The target is a cyclase from Nonomuraea.

Target sequence: MQRTLIVAKMDAANADAVAALFAKSDASELPHLIGASRRTLFRFHDLYFHLVEAGEDITDGLYKARSTELYKELNTGLSEFISPYDPNWREPKDAMATPFYHWEA

Starting minibinder: SAEEVMDEFADALFEIAEELNDNYDEKFYEAYENFVEKAEKEEGAELLIKQGWFMMIQVYWAAEQKKQNQ

Structure prediction before any mutation:
Amino acid sequence: MQRTLIVAKMDAANADAVAALFAKSDASELPHLIGASRRTLFRFHDLYFHLVEAGEDITDGLYKARSTELYKELNTGLSEFISPYDPNWREPKDAMATPFYHWEA
Amino acid sequence: SAEEVMDEFADALFEIAEELNDNYDEKFYEAYENFVEKAEKEEGAELLIKQGWFMMIQVYWAAEQKKQNQ
Repeated sequence: MQRTLIVAKMDAANADAVAALFAKSDASELPHLIGASRRTLFRFHDLYFHLVEAGEDITDGLYKARSTELYKELNTGLSEFISPYDPNWREPKDAMATPFYHWEA
Repeated sequence: SAEEVMDEFADALFEIAEELNDNYDEKFYEAYENFVEKAEKEEGAELLIKQGWFMMIQVYWAAEQKKQNQ
């Protein structure tokens, strides 16, 4: 399992709406289609942090999932509230945190 | 149509994710720029562009995990 931290911008007032979108989606088959197994959302001021755990290769699952109404509904809803952290982004990795230390018991 | 523009963008992104060339970051951004140009001609362009950005981040996430496990 791999963990990924996505960083974006979200008005703190919208945190409950975003949580509701994910709660509805996560109760469906969508996370299973993609291969996601754990999700935690954090907010800090106007920052959105999305910590997700998924399988090592979710490419095929994501490809199949994106054509479903479940995915389209979630993607559309999230797009209303979440935007790039850096308005001058030049690469997709500008939305992803780089791990630089790991410890495990 | 907006759906066709989004589908074309998705196909380009997934092709890049399958190839995983050393410059796939740049290829993702190039695909995004082409997508924006086409999306601006469609009804609902602002929302369409936001949806595309979000999808791109997800496909990039998939590509990164795949590369780290090779």

Every structure and outcome here is a computed prediction about the interface, not a measurement.

## Mutant 1: M56G

In the binder's third helix, M56 rests against the target's W89 and P92. How does M56G compare with the starting design?

Result: It probably outperforms it, and becomes the working design. G56 only grazes target P92, but binder Y32 now reaches target E91 and P92. Removing the side chain may let helix 2 settle differently against this part of the target.

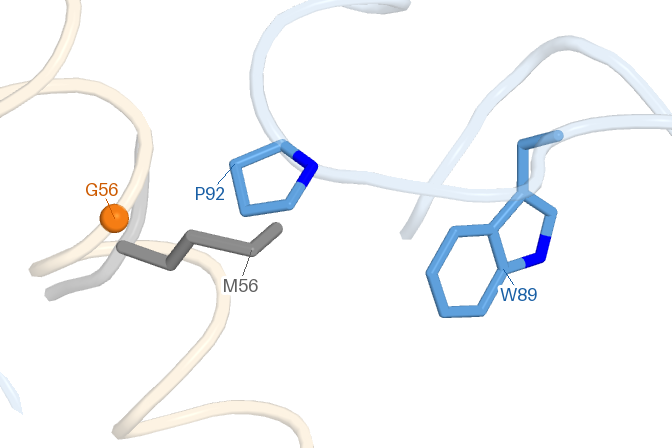
M56G beside target W89 and P92, with the old side chain gray, the new one orange and target residues blue. Here and below, any dashes link polar atoms that lie close in one sampled model; the description keeps to bonds found in a majority of the models.

## Mutant 2: K50R, F54L

Also in helix 3, K50 hydrogen-bonds to the backbone of target S79 and I82, while F54 touches target L78, S79 and I82. Would binding be better or worse after K50R and F54L?

Result: Better, by prediction, so both are carried forward. R50 keeps the bond to S79, L54 gives up I82, and binder Q51 moves its hydrogen bond from target T76 to S79. The smaller leucine may seat the helix more comfortably, though neither mutation is tested alone.

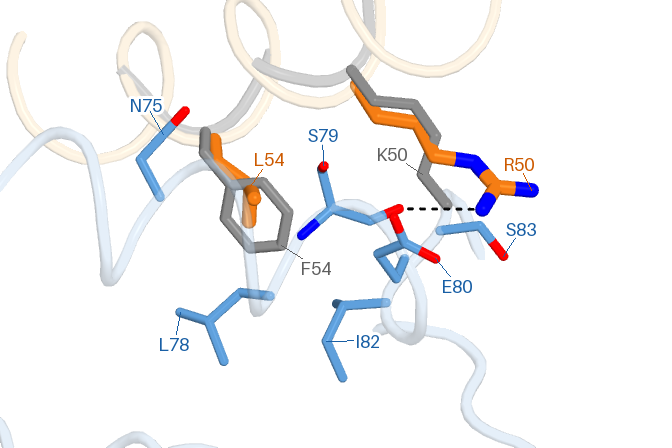
K50R and F54L near target L78, S79, I82 and S83.

## Mutant 3: R50P, I57M

Binder R50 bonds to target S79, and I57 nestles among target I6, P92, A95 and M96. What do R50P and I57M do to binding?

Result: They are predicted to impair it severely. P50 loses the bond, and M57 retains only I6. Proline, lacking a backbone NH, may also distort helix 3.

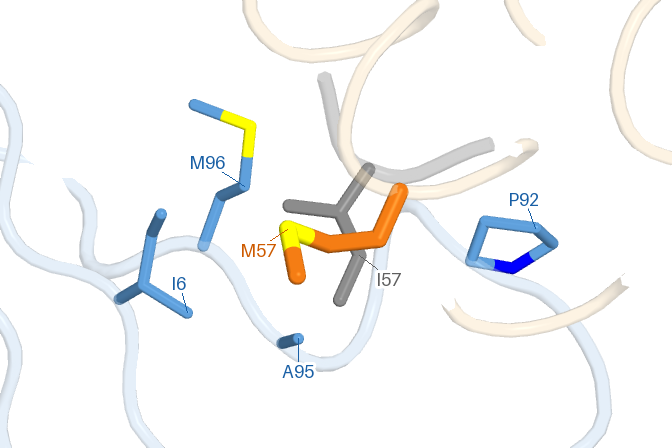
I57M among target I6, P92, A95 and M96.

## Mutant 4: F14L, Y32K, L54E, Q65A

In helix 1, F14 lies against target L62, Y63 and R66. Binder Y32 covers target W89, E91 and P92, L54 meets L78 and S79, and Q65 bonds to the G55 backbone. Is a mutant with F14L, Y32K, L54E and Q65A at least as good as the working design?

Result: No, it is expected to fall far short. L14 loses L62, K32 loses E91 and P92, and A65 loses the bond. E54 bonds to target N75 but puts a charge beside the hydrophobic L78. Any of these could contribute.

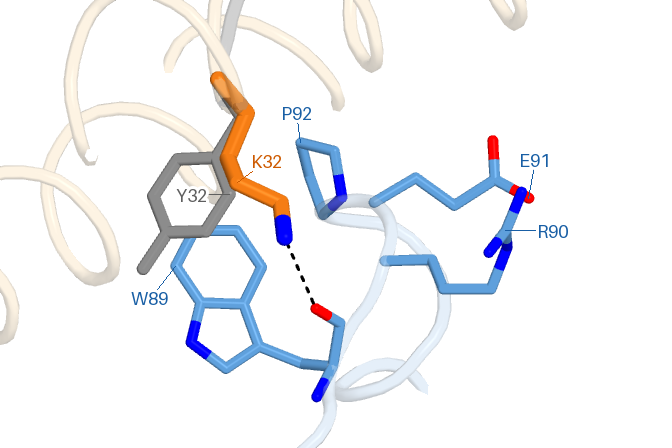
Y32K beside target W89, R90, E91 and P92.

## Mutant 5: F14N

Binder F14 spans target L62, Y63 and R66. What is the verdict on F14N alone?

Result: Strongly detrimental, in the model. N14 touches only Y63. This isolated change suggests that a small polar amide cannot replace a phenyl ring on the largely nonpolar face of this target helix.

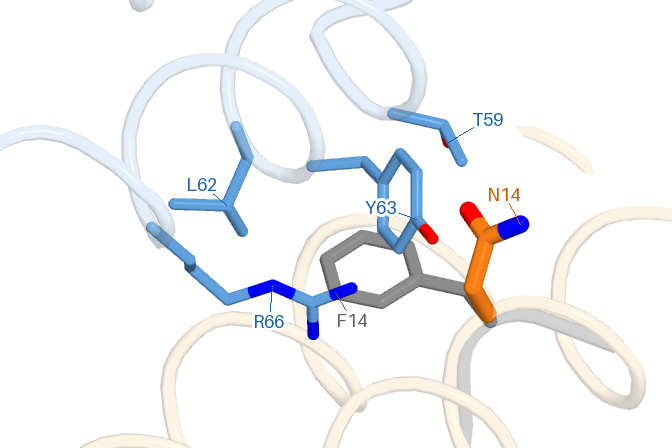
F14N near target L62, Y63 and R66.

## Mutant 6: F14D, M55I, V59P, Y60F

Near F14's patch, binder M55 brushes target R66, Y71 and N75, and V59 brushes L62. Binder Y60 leans on target K93 and M96. How does binding shift, if at all, with F14D, M55I, V59P and Y60F?

Result: Predicted binding drops sharply, and the binder cannot be placed reliably on the target. A charge at position 14 and a proline within helix 3 are plausible culprits.

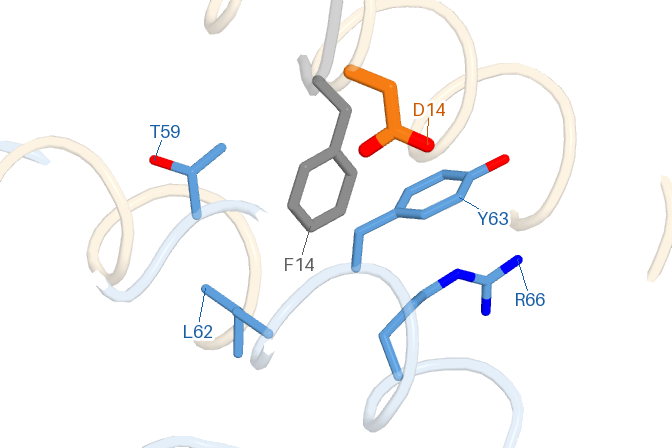
F14D, overlaid on the earlier design's pose, near target L62, Y63 and R66.

## Mutant 7: F14I, Q65G

Binder F14 contacts target L62, Y63 and R66, while Q65 touches target Q2 and bonds to the G55 backbone. How do F14I and Q65G measure up against the working design?

Result: They probably underperform it by a wide margin. I14 keeps only Y63, and G65 loses the bond. Hydrophobicity without the ring's reach may be insufficient, although glycine could also loosen helix 3.

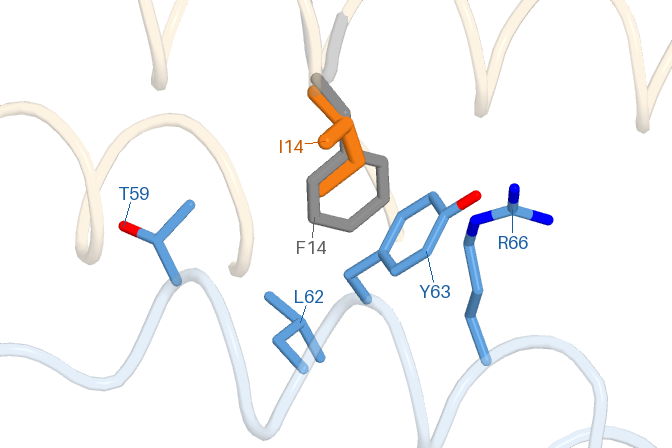
F14I near target L62, Y63 and R66.

## Mutant 8: A62P

Binder A62, in helix 3, sits against target I58. Better or worse after A62P?

Result: Worse, apparently, in the prediction. P62 still touches I58, but farther along the helix, binder Q51 loses its bond to target S79. A proline-induced bend could explain that distant loss.

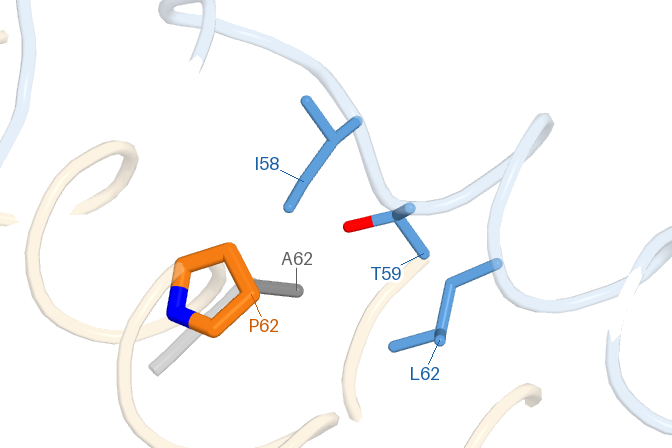
A62P beside target I58, T59 and L62.

## Mutant 9: M6A, D25N

Binder M6 just reaches target R66, and D25, in helix 2, forms a salt bridge with target K93. What effect do M6A and D25N have?

Result: They greatly weaken predicted binding. A6 makes no lasting contact, N25 bonds to target E91 instead, and binder Y32 slips off E91 and P92. The lost charge pair is a likely cause, but M6A may share the blame.

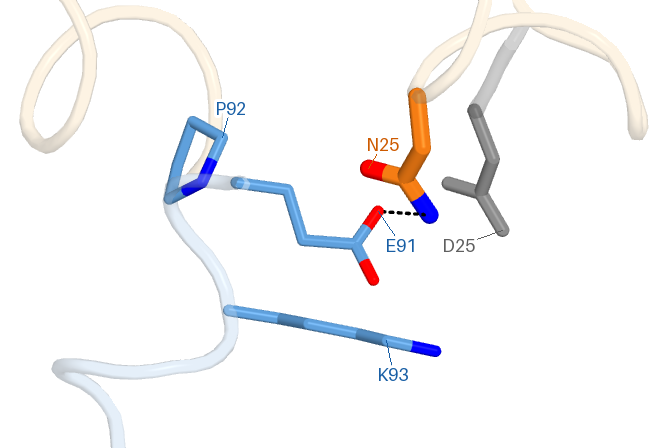
D25N near target E91, P92 and K93.

## Mutant 10: M6K, Q51Y, I57P, Y60W

Binder M6 skims target R66, and Q51 bonds to N75 and S79. Binder I57 contacts target I6, P92, A95 and M96, and Y60 meets K93 and M96. Does a mutant with M6K, Q51Y, I57P and Y60W at least match the working design?

Result: No, it is predicted to fall far below, with no trustworthy bound arrangement. Proline in the middle of the main binding helix is one suspect among these mutations.

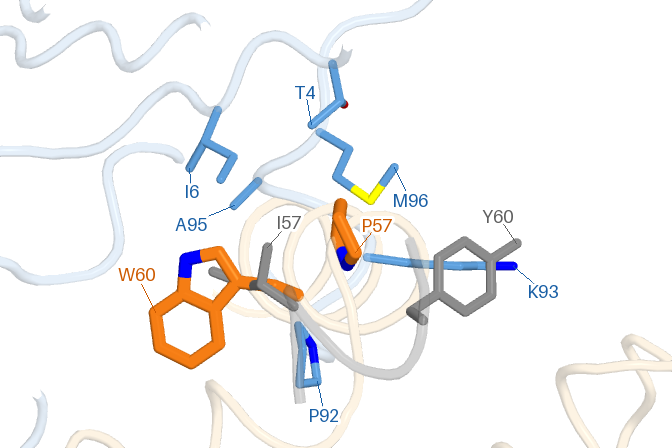
I57P and Y60W, overlaid on the earlier design's pose, near target I6, P92, K93 and M96.

## Mutant 11: A17V, D25E, Y32W, M55F

Binder A17 grazes target T59, and D25 pairs with K93. Binder Y32 covers target W89, E91 and P92, while M55 brushes R66, Y71 and N75. What is the verdict on A17V, D25E, Y32W and M55F?

Result: Beneficial, as computed, and this becomes the working design. V17 and F55 make fuller contact with T59 and with R66 and Y71, respectively. E25 preserves the salt bridge, and W32 adds a hydrogen bond to the target's R90 backbone. Larger side chains seem to fill spare room, but none can be credited individually.

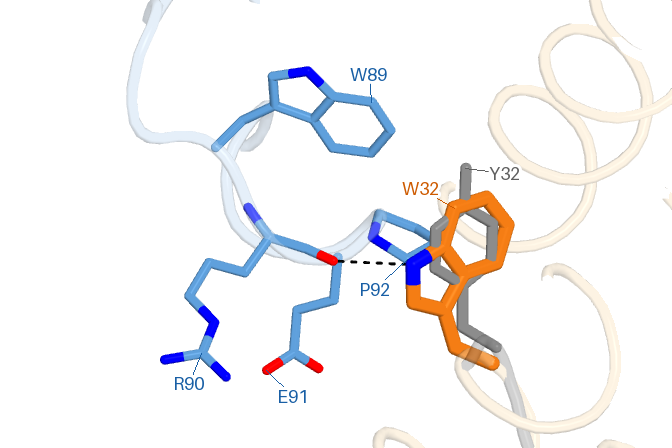
Y32W against target W89, R90, E91 and P92.

## Mutant 12: W32Y, L54F, F55M, W61Y

Binder W32 bonds to target R90, L54 touches L78 and S79, and F55 meets R66 and Y71. Binder W61 lies among target R3, T4, V52, A54, I58 and M96. Which way, if any, does binding move with W32Y, L54F, F55M and W61Y?

Result: Steeply downward, the model predicts. Y32 loses the bond and M55 loses Y71, though F54 regains target I82. Y61 bonds to the target's Q2 backbone but leaves R3 and V52, perhaps underfilling the site. The three accompanying reversions obscure its role.

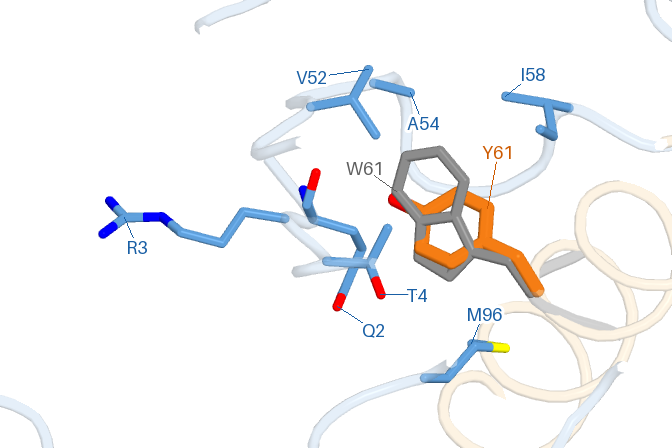
W61Y among target Q2, T4, V52, A54, I58 and M96.

## Mutant 13: E25T, W53Y, I57P, Q68I

Binder E25 pairs with target K93, and Q68 grazes Q2. Binder W53 reaches target A8, I82, S83, P84, W89, P92 and A95, next to I57 on I6. How do E25T, W53Y, I57P and Q68I compare with the working design?

Result: They probably do much worse. T25 cannot form the salt bridge, I68 has no stable partner, and P57 loses I6. Y53 gains backbone bonds to target V7 and Y85 but loses I82 and P92. The new bonds apparently cannot offset these combined losses.

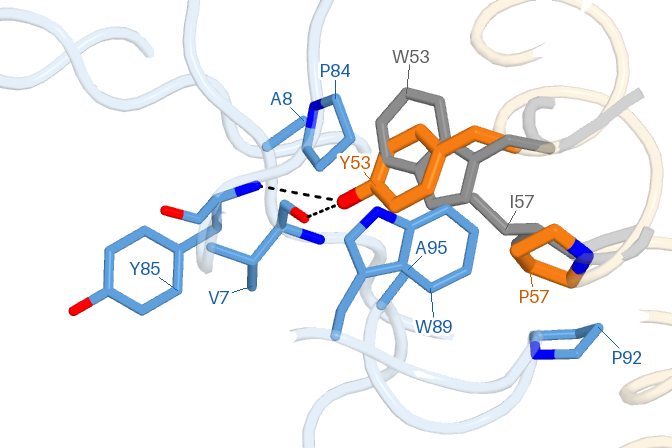
W53Y and I57P near target A8, P84, W89, P92 and A95.

## Mutant 14: F28L

In helix 2, F28 makes only glancing contact with target P92. Is binding better or worse after F28L?

Result: Neither, as predicted binding is similar, and the working design keeps F28. L28 has no persistent target contact, suggesting that the ring contributes little to this interface.

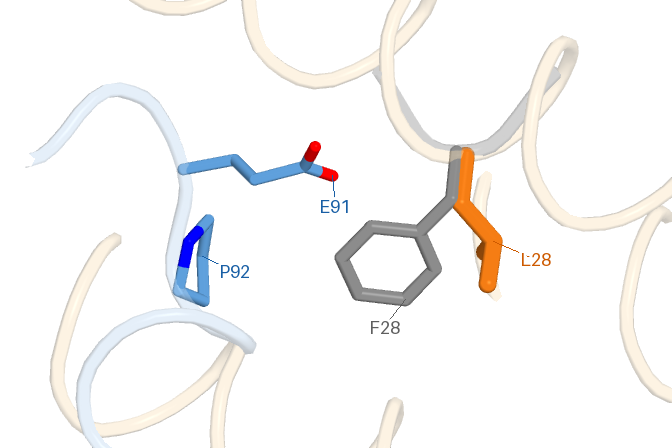
F28L near target E91 and P92.

## Mutant 15: M6F, A10E, F14Y, Q51N

Binder M6 and A10 border target R66, F14 spans T59, L62, Y63 and R66, and Q51 bonds to N75 and S79. What do M6F, A10E, F14Y and Q51N do to binding?

Result: They are expected to impair it badly. E10 gains a salt bridge with R66, but binder D7 loses its own, and F6 finds no steady partner. Y14 bonds to the Y63 backbone yet leaves L62 and R66, while the shorter N51 bonds to target T76 instead. New polar contacts here seem mostly to displace existing interactions.

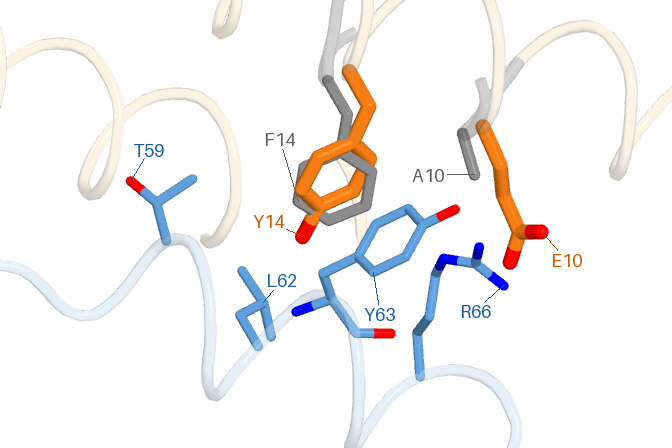
F14Y and A10E near target T59, L62, Y63 and R66.

## Mutant 16: V17E, E25D, L54F, Q58T

Binder V17 touches target T59, E25 pairs with K93, L54 meets L78 and S79, and Q58 bonds to Y71. Does a mutant with V17E, E25D, L54F and Q58T hold its own against the working design?

Result: No, it is predicted to fall short. E17 bonds to T59, D25 keeps the bridge, and F54 adds target I82. However, T58 appears too short to reach Y71, and binder R50 loses its bond to S79. Those losses may outweigh the gains.

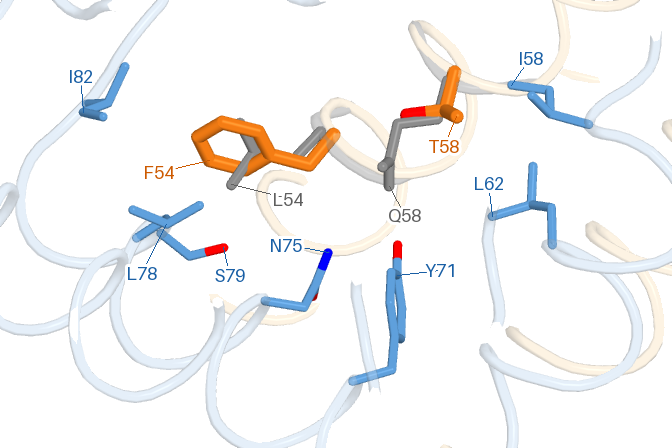
L54F and Q58T near target L62, Y71, L78, S79 and I82.

## Mutant 17: E25L, F28Y, Q51Y, A62L

Binder E25 pairs with target K93, F28 skims P92, Q51 bonds to N75 and S79, and A62 touches I58. What is the verdict on E25L, F28Y, Q51Y and A62L?

Result: Highly detrimental, by prediction. Y28 gains contact with P92, but L25 loses the salt bridge and Y51 loses S79. L62 reaches target T59 while binder V17 leaves it, hinting at crowding.

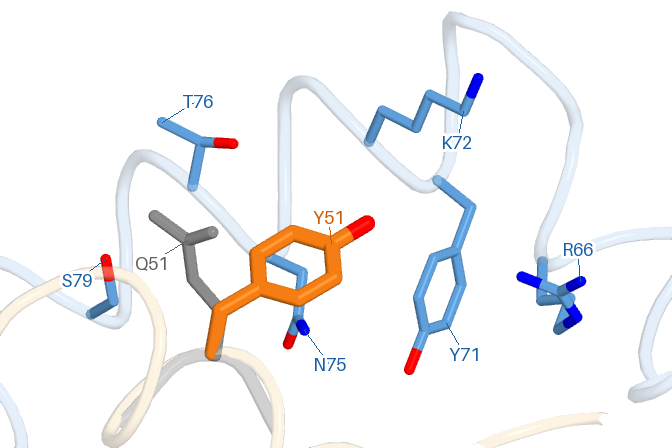
Q51Y near target N75, T76 and S79.

## Mutant 18: Y29L

In helix 2, Y29 bonds to target R90 and touches E91. Does binding shift with Y29L?

Result: No appreciable shift is predicted, and Y29 stays. L29 keeps only E91, so the bond to R90 seems dispensable, perhaps because water can serve that arginine equally well.

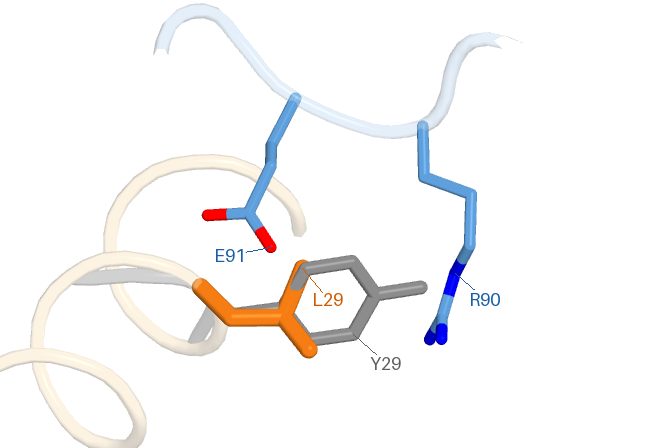
Y29L beside target R90 and E91.

## Mutant 19: I57M, A62L

Binder I57 sits among target I6, P92, A95 and M96, and A62 rests on I58. How do I57M and A62L fare against the working design?

Result: They probably underperform it greatly. M57 keeps the same partners, so its contacts do not explain the drop. L62 again reaches target T59 as binder V17 leaves it, and binder Q51 loses target S79. Extra bulk at position 62 may lever the binder out of place.

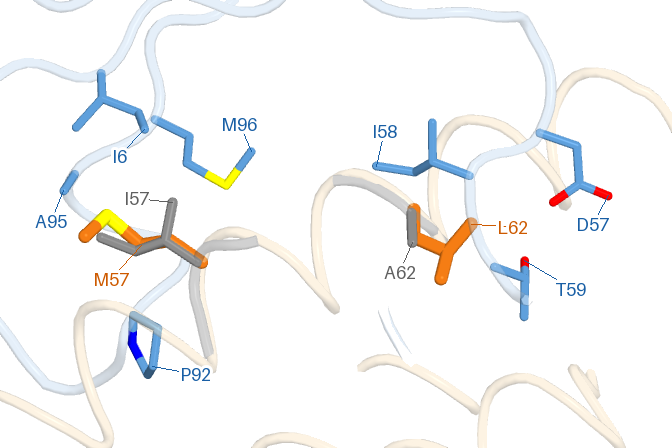
I57M and A62L near target I6, I58, T59, P92, A95 and M96.

## What this target wants

The best design is mutant 11, which carries A17V, D25E, Y32W, K50R, F54L, M55F and M56G. Its interface is modelled with confidence, and it is predicted to bind far better than the starting design.

Final sequence: SAEEVMDEFADALFEIVEELNDNYEEKFYEAWENFVEKAEKEEGAELLIRQGWLFGIQVYWAAEQKKQNQ

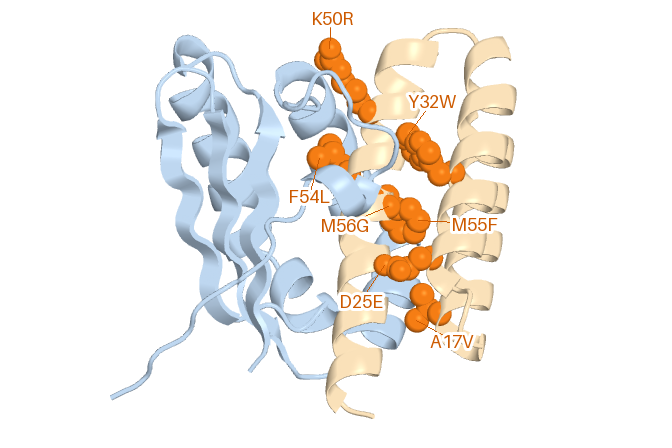
The final complex, with the target pale blue, the binder pale orange and side chains changed from the start as orange spheres.

The predictions favor an unbroken helix 3, with large hydrophobic W53 and W61 reaching the target's strands and I57 between them. Its glutamines Q51, Q58 and Q65 supply hydrogen bonds to target S79, Y71 and the G55 backbone. They also favor glycine at 56, a small residue at 62 and, with less direct support, R50, L54 and F55.

On the other helices, they favor phenylalanine at 14 against target L62, Y63 and R66, valine at 17 against T59, an acidic residue at 25 opposite K93, and tryptophan at 32 over W89, E91 and P92. Binder positions 28 and 29 each tolerate leucine.

The predictions argue against prolines in helix 3, replacing F14, removing the charge at 25 and adding bulk at 62. Only F14N and A62P show such costs in isolation, so the other warnings are inferred from combined mutations.